# A nanobody interface on a Lactobacillus PRD domain-containing protein

The nanobody covered a largely helical surface of a PRD domain-containing protein from Lactobacillus, where exposed hydrophobic side chains were bordered by polar residues and loops. All structures were computed, and every effect on binding is a prediction from the modeled interface, not a measurement.

Target: MIGLLTETKEKIEVLKKAEKADDKGIRFIQEIDKDFKNSNPYKVEMLLIHLLMVFERAKNNETVDTMPEELWQQITHKKSFSKANKYWKSIQDRVPYKINESEKQYVIMHLVNVISEGND

Starting nanobody: EVQLVESGGGLVQPGGSLRLSCAASDYSFSIALAGWYRQAPGKGREFVAAIMYGGITFYADSVKGRFTISRDNSKNTVYLQMNSLRAEDTAVYYCAANGVYSPKGFYWGQGTQVTVSS

Predicted complex (target, then binder):
């Protein structure tokens, strides 16, 4: 049983019908969701939708703009960064598409947000 | 197509305050990360502040304690409260935002002039 909100499932289905998400990408985010069942569901939704967009770009040989360096440096100094980076390393071999460094940095940014203690 | 609209710039004396706003024209554009950059004449673009949809904020060292970034998700709008303004804050301020559904990088506004002069 997945813990996704009904509206999150609807958004994923819209993306699937629009051919902006495929079954292996959706299976991957469903596995990721299991690791965050106690997290803020809105933050988790943003992470999962972002991952689907990363996979769509990878399928189409598209890239994302490089994150501004000063912003990335401040992300690396957040207290939840170490946990976010370790989590990424634990799942990166299961990612269904090859992603570049710029995409990795944005994924880690989203993980920092989900893993961070405190509020929305 | 998403457009970012900045407002709130102007002329202010040193020590004064201004509040910049940046609104996304398409409410279906879910802002994942938004921020402000600035560019003074003859200088490169400088990061000022950024905020994530979950409320995590980032600030350049030069503005910490004086500037506050915030967002109102219901209005799809990001704000920059600028207090204790100094002459060196004079620049064109650009809003930038990345949407969670966006296939590309950041969208940029056209900029709003902030001038701090006695």
């Amino acid at each position: 049983m997945i813990g996704l909100l009904t509206e999150t499932k609807e958004k994923i289905e819209v993306l699937k019908k629009a051919e902006k998400a495929d079954d292996k990408g959706i299976r991957f985010i469903q596995e990721i969701d299991k690791d965050f069942k106690n997290s803020n569901p809105y933050k988790v939704e943003m992470l999962l939708i972002h991952l689907l967009m990363v996979f769509e770009r990878a399928k189409n040989n598209e890239t994302v703009d490089t994150m501004p360096e000063e912003l990335w440096q401040q992300i690396t100094h957040k207290k939840s960064f170490s946990k976010a980076n370790k989590y990424w390393k634990s799942i990166q071999d299961r990612v269904p598409y090859k992603i570049n460094e710029s995409e990795k940095q944005y994924v880690i940014m989203h993980l920092v947000n989900v893993i961070s203690e405190g509020n929305d | 197509e998403v457009q970012l609209v900045e407002s709130g710039g102007g002329l202010v004396q040193p020590g004064g305050s201004l509040r910049l706003s940046c609104a996304a024209s398409d409410y279906s554009f879910s802002i994942a990360l938004a921020g402000w950059y600035r560019q003074a004449p003859g200088k490169g673009r400088e990061f000022v502040a950024a905020i994530m949809y979950g409320g995590i904020t980032f600030y350049a060292d030069s503005v910490k304690g004086r500037f506050t970034i915030s967002r109102d998700n219901s209005k799809n709008t990001v704000y920059l409260q600028m207090n204790s303004l100094r002459a060196e804050d004079t620049a064109v301020y650009y809003c930038a935002a990345n949407g969670v559904y966006s296939p590309k990088g950041f969208y940029w506004g056209q900029g709003t002039q902030v001038t701090v002069s006695s």

Numbering is sequential along each chain and follows no antibody scheme. Initially, the binder's CDR2 lay against target L71–K78 and M109–S116, while CDR3 reached target M46–R57, P68 and Y106. Each step applied a set of binder edits to the current lead.

## The rim around target Y42, N113 and Y106

When G54N+Y59R+F106M was modeled, the complex was destabilized. Binder N54 added a hydrogen bond to target N113, and R59, like the tyrosine, only grazed target Q74. Binder M106 kept target P68 but lost Y106, so the missing aromatic contact may have outweighed the new bond.

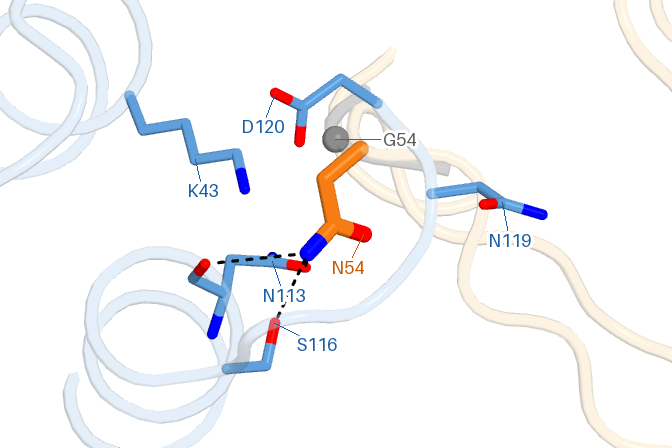
Binder G54N near target K43, N113 and D120, with the old side chain gray, the new one orange and target residues blue. Here and below, any dashes link polar atoms that lie close in one sampled model; the text counts only contacts that most of the models share.

I31T+G55S+K104S was predicted to bind more weakly than the current lead. Binder T31 packed against target Y42, but neither serine found a firm contact. Elsewhere, binder Y53 lost its hydrogen bond to target N113, and binder D61 approached target E70, a potentially repulsive pairing.

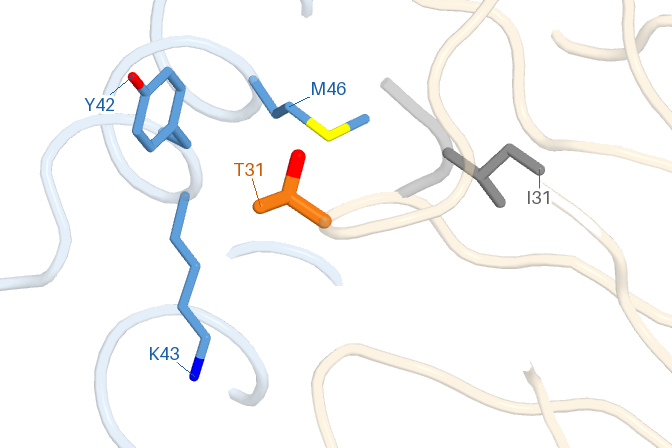
Binder I31T near target Y42, K43 and M46, with the old binder laid onto the new pose.

Carrying G54V+N98F, the modeled complex appeared more stable than the current lead. Binder V54 packed on target K43 and formed a backbone hydrogen bond to N113, both barely reached by glycine. Binder N98 had lacked a steady partner, whereas F98 lay against target H50, V64 and Y106. Binder I56 and K104 also gained backbone hydrogen bonds, to target N113 and D65 respectively, although binder Y53 lost its bond to N113. Filling unused space with nonpolar groups plausibly helped, but neither edit was tested alone. Both were carried forward.

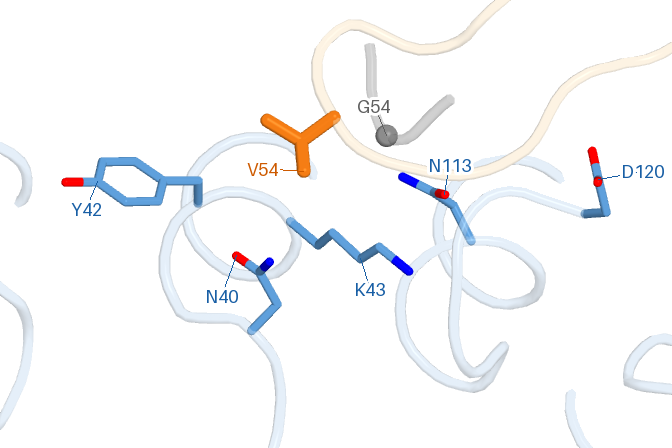
Binder G54V near target Y42, K43 and N113.

## The target helix at M109–N113

The next step, M52L+K104G, was expected to worsen binding greatly. Binder M52 had rested on target M109, H110 and N113; the shorter, branched leucine lost H110. Binder G104 retained the hydrogen bond to target D65, which joined the backbones and needed no side chain.

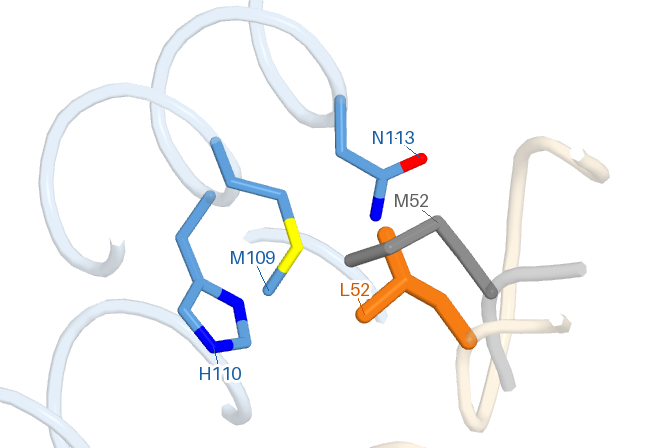
Binder M52L beside target M109, H110 and N113.

Per the model, M52S+F106V probably impaired recognition severely. Binder S52 hydrogen-bonded to target N113 but gave up methionine's packing, and binder V54 and I56 lost their backbone bonds to N113. Binder V106 was apparently too small to replace the ring against target P68 and Y106.

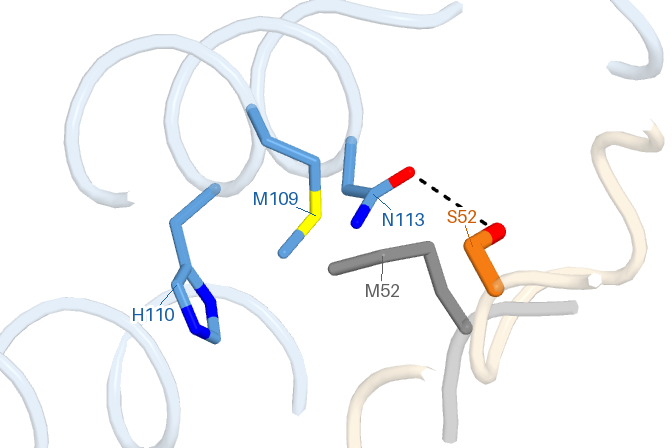
Binder M52S beside target M109, H110 and N113.

For the A32P+M52L+P103G variant, expected binding was far weaker than the current lead's. Binder P32 gained packing on target M46, M109 and H110, but L52 retained only M109, and G103 remained peripheral. The pose shifted, drawing binder F29 onto the target while loosening V54 and I56.

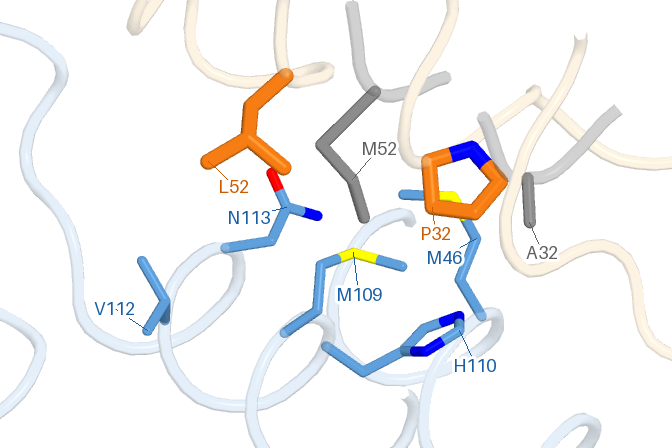
Binder M52L and A32P near target M46, M109, H110 and N113.

When M52V+Y59S+Y101V was modeled, the complex was strongly destabilized. Binder V52 also missed target H110. Binder S59 kept the backbone bond to target Q74, while V101 exchanged target L15 and I49 for M53. Every replacement at position 52 had come with other edits, but the shared result suggested that methionine's long, flexible chain fitted this helix best.

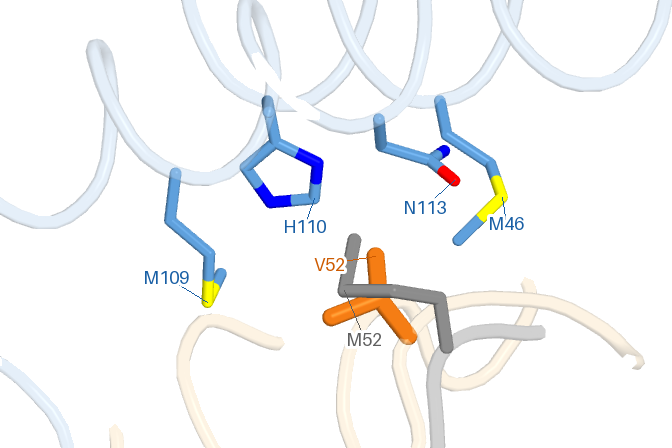
Binder M52V near target M109, H110 and N113.

## Target Y42–M53 and neighboring patches

V54M+F98V gave a much weaker predicted interaction than the current lead. Binder M54 still packed on target K43, but its backbone bond moved there from N113. Binder V98 kept target Y106 and lost H50 and V64, presumably lacking the ring's reach. The backbone bond between binder K104 and target D65 also disappeared.

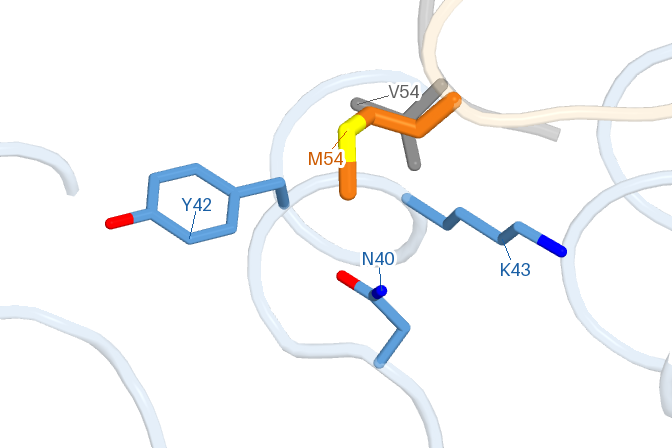
Binder V54M near target N40, Y42 and K43.

Carrying Y53R+V100S+P103G, the modeled complex appeared less stable than the current lead. Binder R53 preserved packing on target M46, and G103 stayed marginal. Binder V100 had covered target M46 and I49, whereas the small, polar S100 only brushed M53, a plausible cost on a hydrophobic patch.

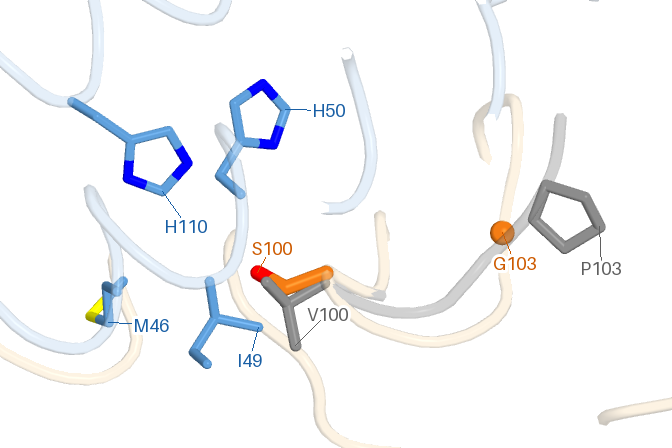
Binder V100S and P103G with target M46, I49 and H50.

V54K+F58N was predicted to worsen binding greatly. No reliable pose emerged, so the new contacts were unknown. The edits put a positive charge where valine had met target K43 and removed the binder ring that had spanned target L71, Q74, I75 and K78; either could have been responsible.

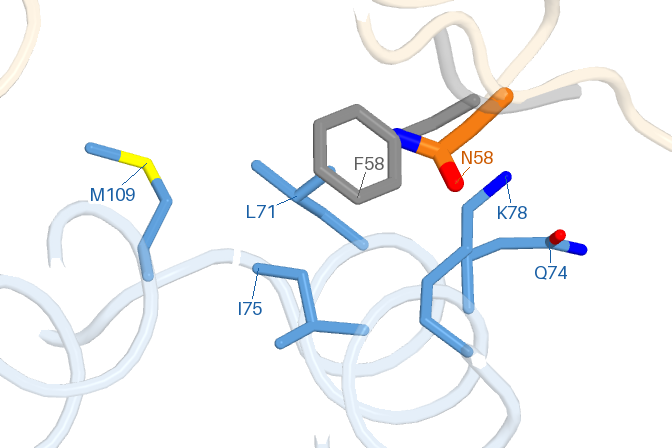
Binder F58N with target L71, Q74, I75 and K78.

According to the model, A32R+G55S+F98W probably impaired recognition severely. This complex also could not be placed with confidence. Arginine near target H110, or tryptophan among target H50, V64 and Y106, may have been too bulky, but no contacts were available to check this.

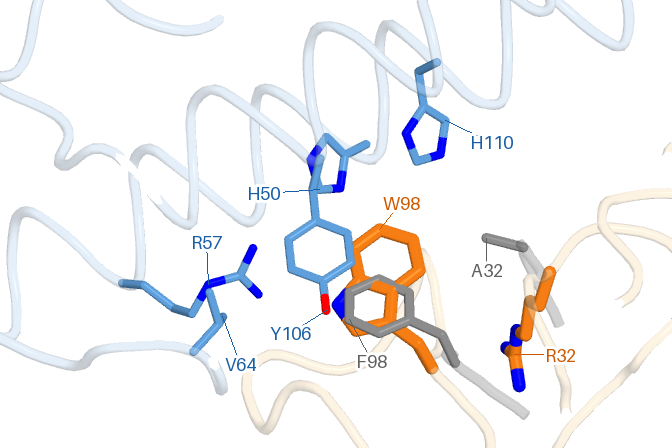
Binder F98W and A32R with target H50, V64, Y106 and H110.

With Y53E+V54L+Y101I, binding was expected to fall far below the current lead's. Binder E53 still met target M46, and L54 packed on target Y42, K43 and M46 but lacked valine's backbone bond to N113. Binder I101 only skimmed target L15 and I49, where tyrosine had packed. The backbone bonds of binder I56 and K104 were lost too, and the broader packing at 54 apparently did not compensate.

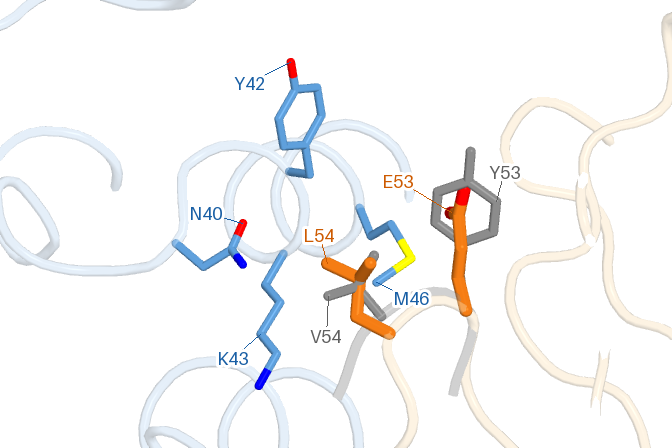
Binder V54L and Y53E near target Y42, K43 and M46.

## The target loops at D65 and D120

When I56N+K104G+G105R was modeled, the complex was stabilized. Binder N56 gave up isoleucine's packing on target K78, V112 and N113, kept the backbone bond to N113, and added a hydrogen bond to the backbone of target D120. An amide may suit this polar edge. Binder G104 remained bonded to target D65, which R105 only grazed, while binder V54 gained target Y42 and F98 lost target H50. All three edits were carried forward, their separate shares unresolved. The tolerance of K104G here pointed to M52L as the earlier liability.

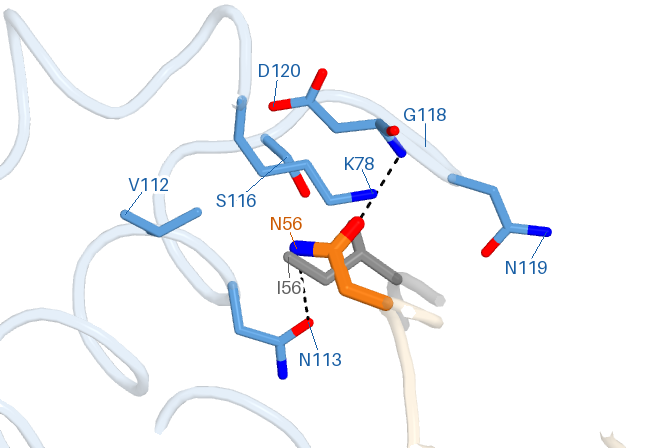
Binder I56N near target K78, N113 and D120.

Relative to the current lead, G55Q+G104N was predicted to be far weaker. Binder N104 added packing on target R57 and T63 and a hydrogen bond to the T63 backbone. However, binder Q55 lost glycine's light contacts, and V54 and N56 both lost their backbone bonds to target N113. The CDR2 turn may need glycine's conformational freedom.

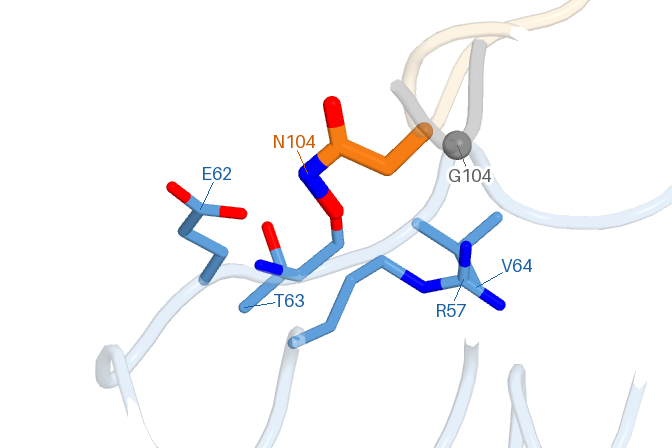
Binder G104N near target R57, T63 and V64.

## The target helix at L71–K78

Carrying Y53F+F58N+R105L, the complex appeared far less stable in the model than the current lead, and its pose was unresolved. Binder F53 remained aromatic, and R105 had made little contact. Suspicion therefore fell on F58N, which had now twice accompanied an unresolved pose and offered little to the nonpolar target L71 and I75.

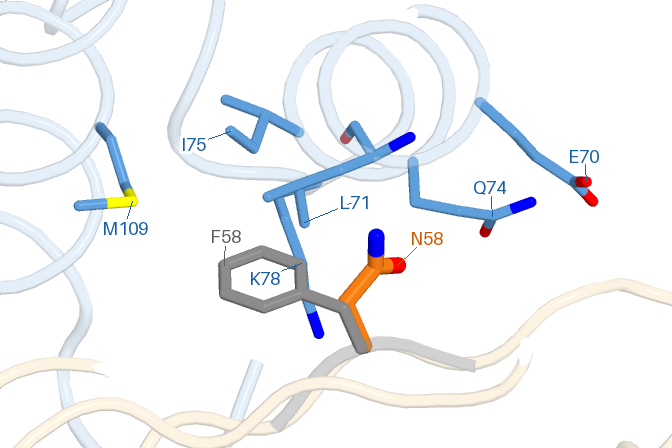
Binder F58N with target L71, Q74, I75 and K78, the variant laid onto the earlier design's pose.

F58Y+V100I+Y101F was expected to leave binding about unchanged. Binder Y58 retained phenylalanine's contacts with target L71, Q74, I75 and K78, consistent with the ring being what mattered. Binder I100 traded target M46 for I49, H50, M53 and a backbone bond to R57, while F101 moved from target L15 and I49 to M53. These exchanges may have balanced out, and the edits were not kept.

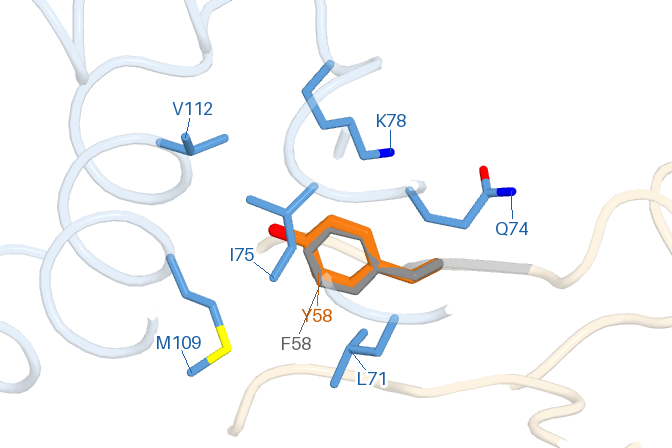
Binder F58Y with target L71, Q74, I75 and K78.

## What the target wants from a binder

The best design carried G54V+I56N+N98F+K104G+G105R. It was predicted to bind far better than the start, with a confidently modeled interface.

Final nanobody: EVQLVESGGGLVQPGGSLRLSCAASDYSFSIALAGWYRQAPGKGREFVAAIMYVGNTFYADSVKGRFTISRDNSKNTVYLQMNSLRAEDTAVYYCAAFGVYSPGRFYWGQGTQVTVSS

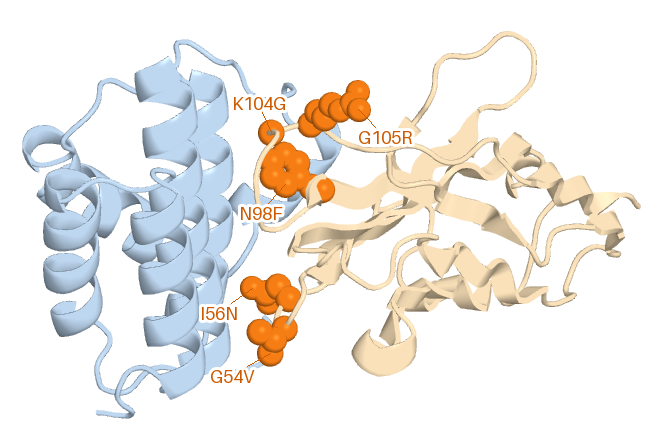
The final complex, with the target pale blue, the binder pale orange and side chains that differ from the start as orange spheres.

Because edits always came in groups, preferences at single positions are inferences. The predictions favored a hydrophobic core: binder methionine at 52 against target M109–N113, an aromatic ring at 58 against target L71–K78, and phenylalanines at 98 and 106 around target Y106. They also favored valine or isoleucine at binder 100 and an aromatic at 101, facing the target's M46–M53 helix.

At the rim, the predictions favored binder V54, G55 and N56, with backbone hydrogen bonds to target N113 and an amide reaching target D120. Binder 104 held target D65 through its backbone, so glycine sufficed.

The predictions disfavored replacing binder M52, exchanging the interface rings for smaller or nonaromatic side chains, and enlarging positions 54, 55 or 98 further. A new hydrogen bond or extra packing generally brought no predicted gain when established contacts were lost with it.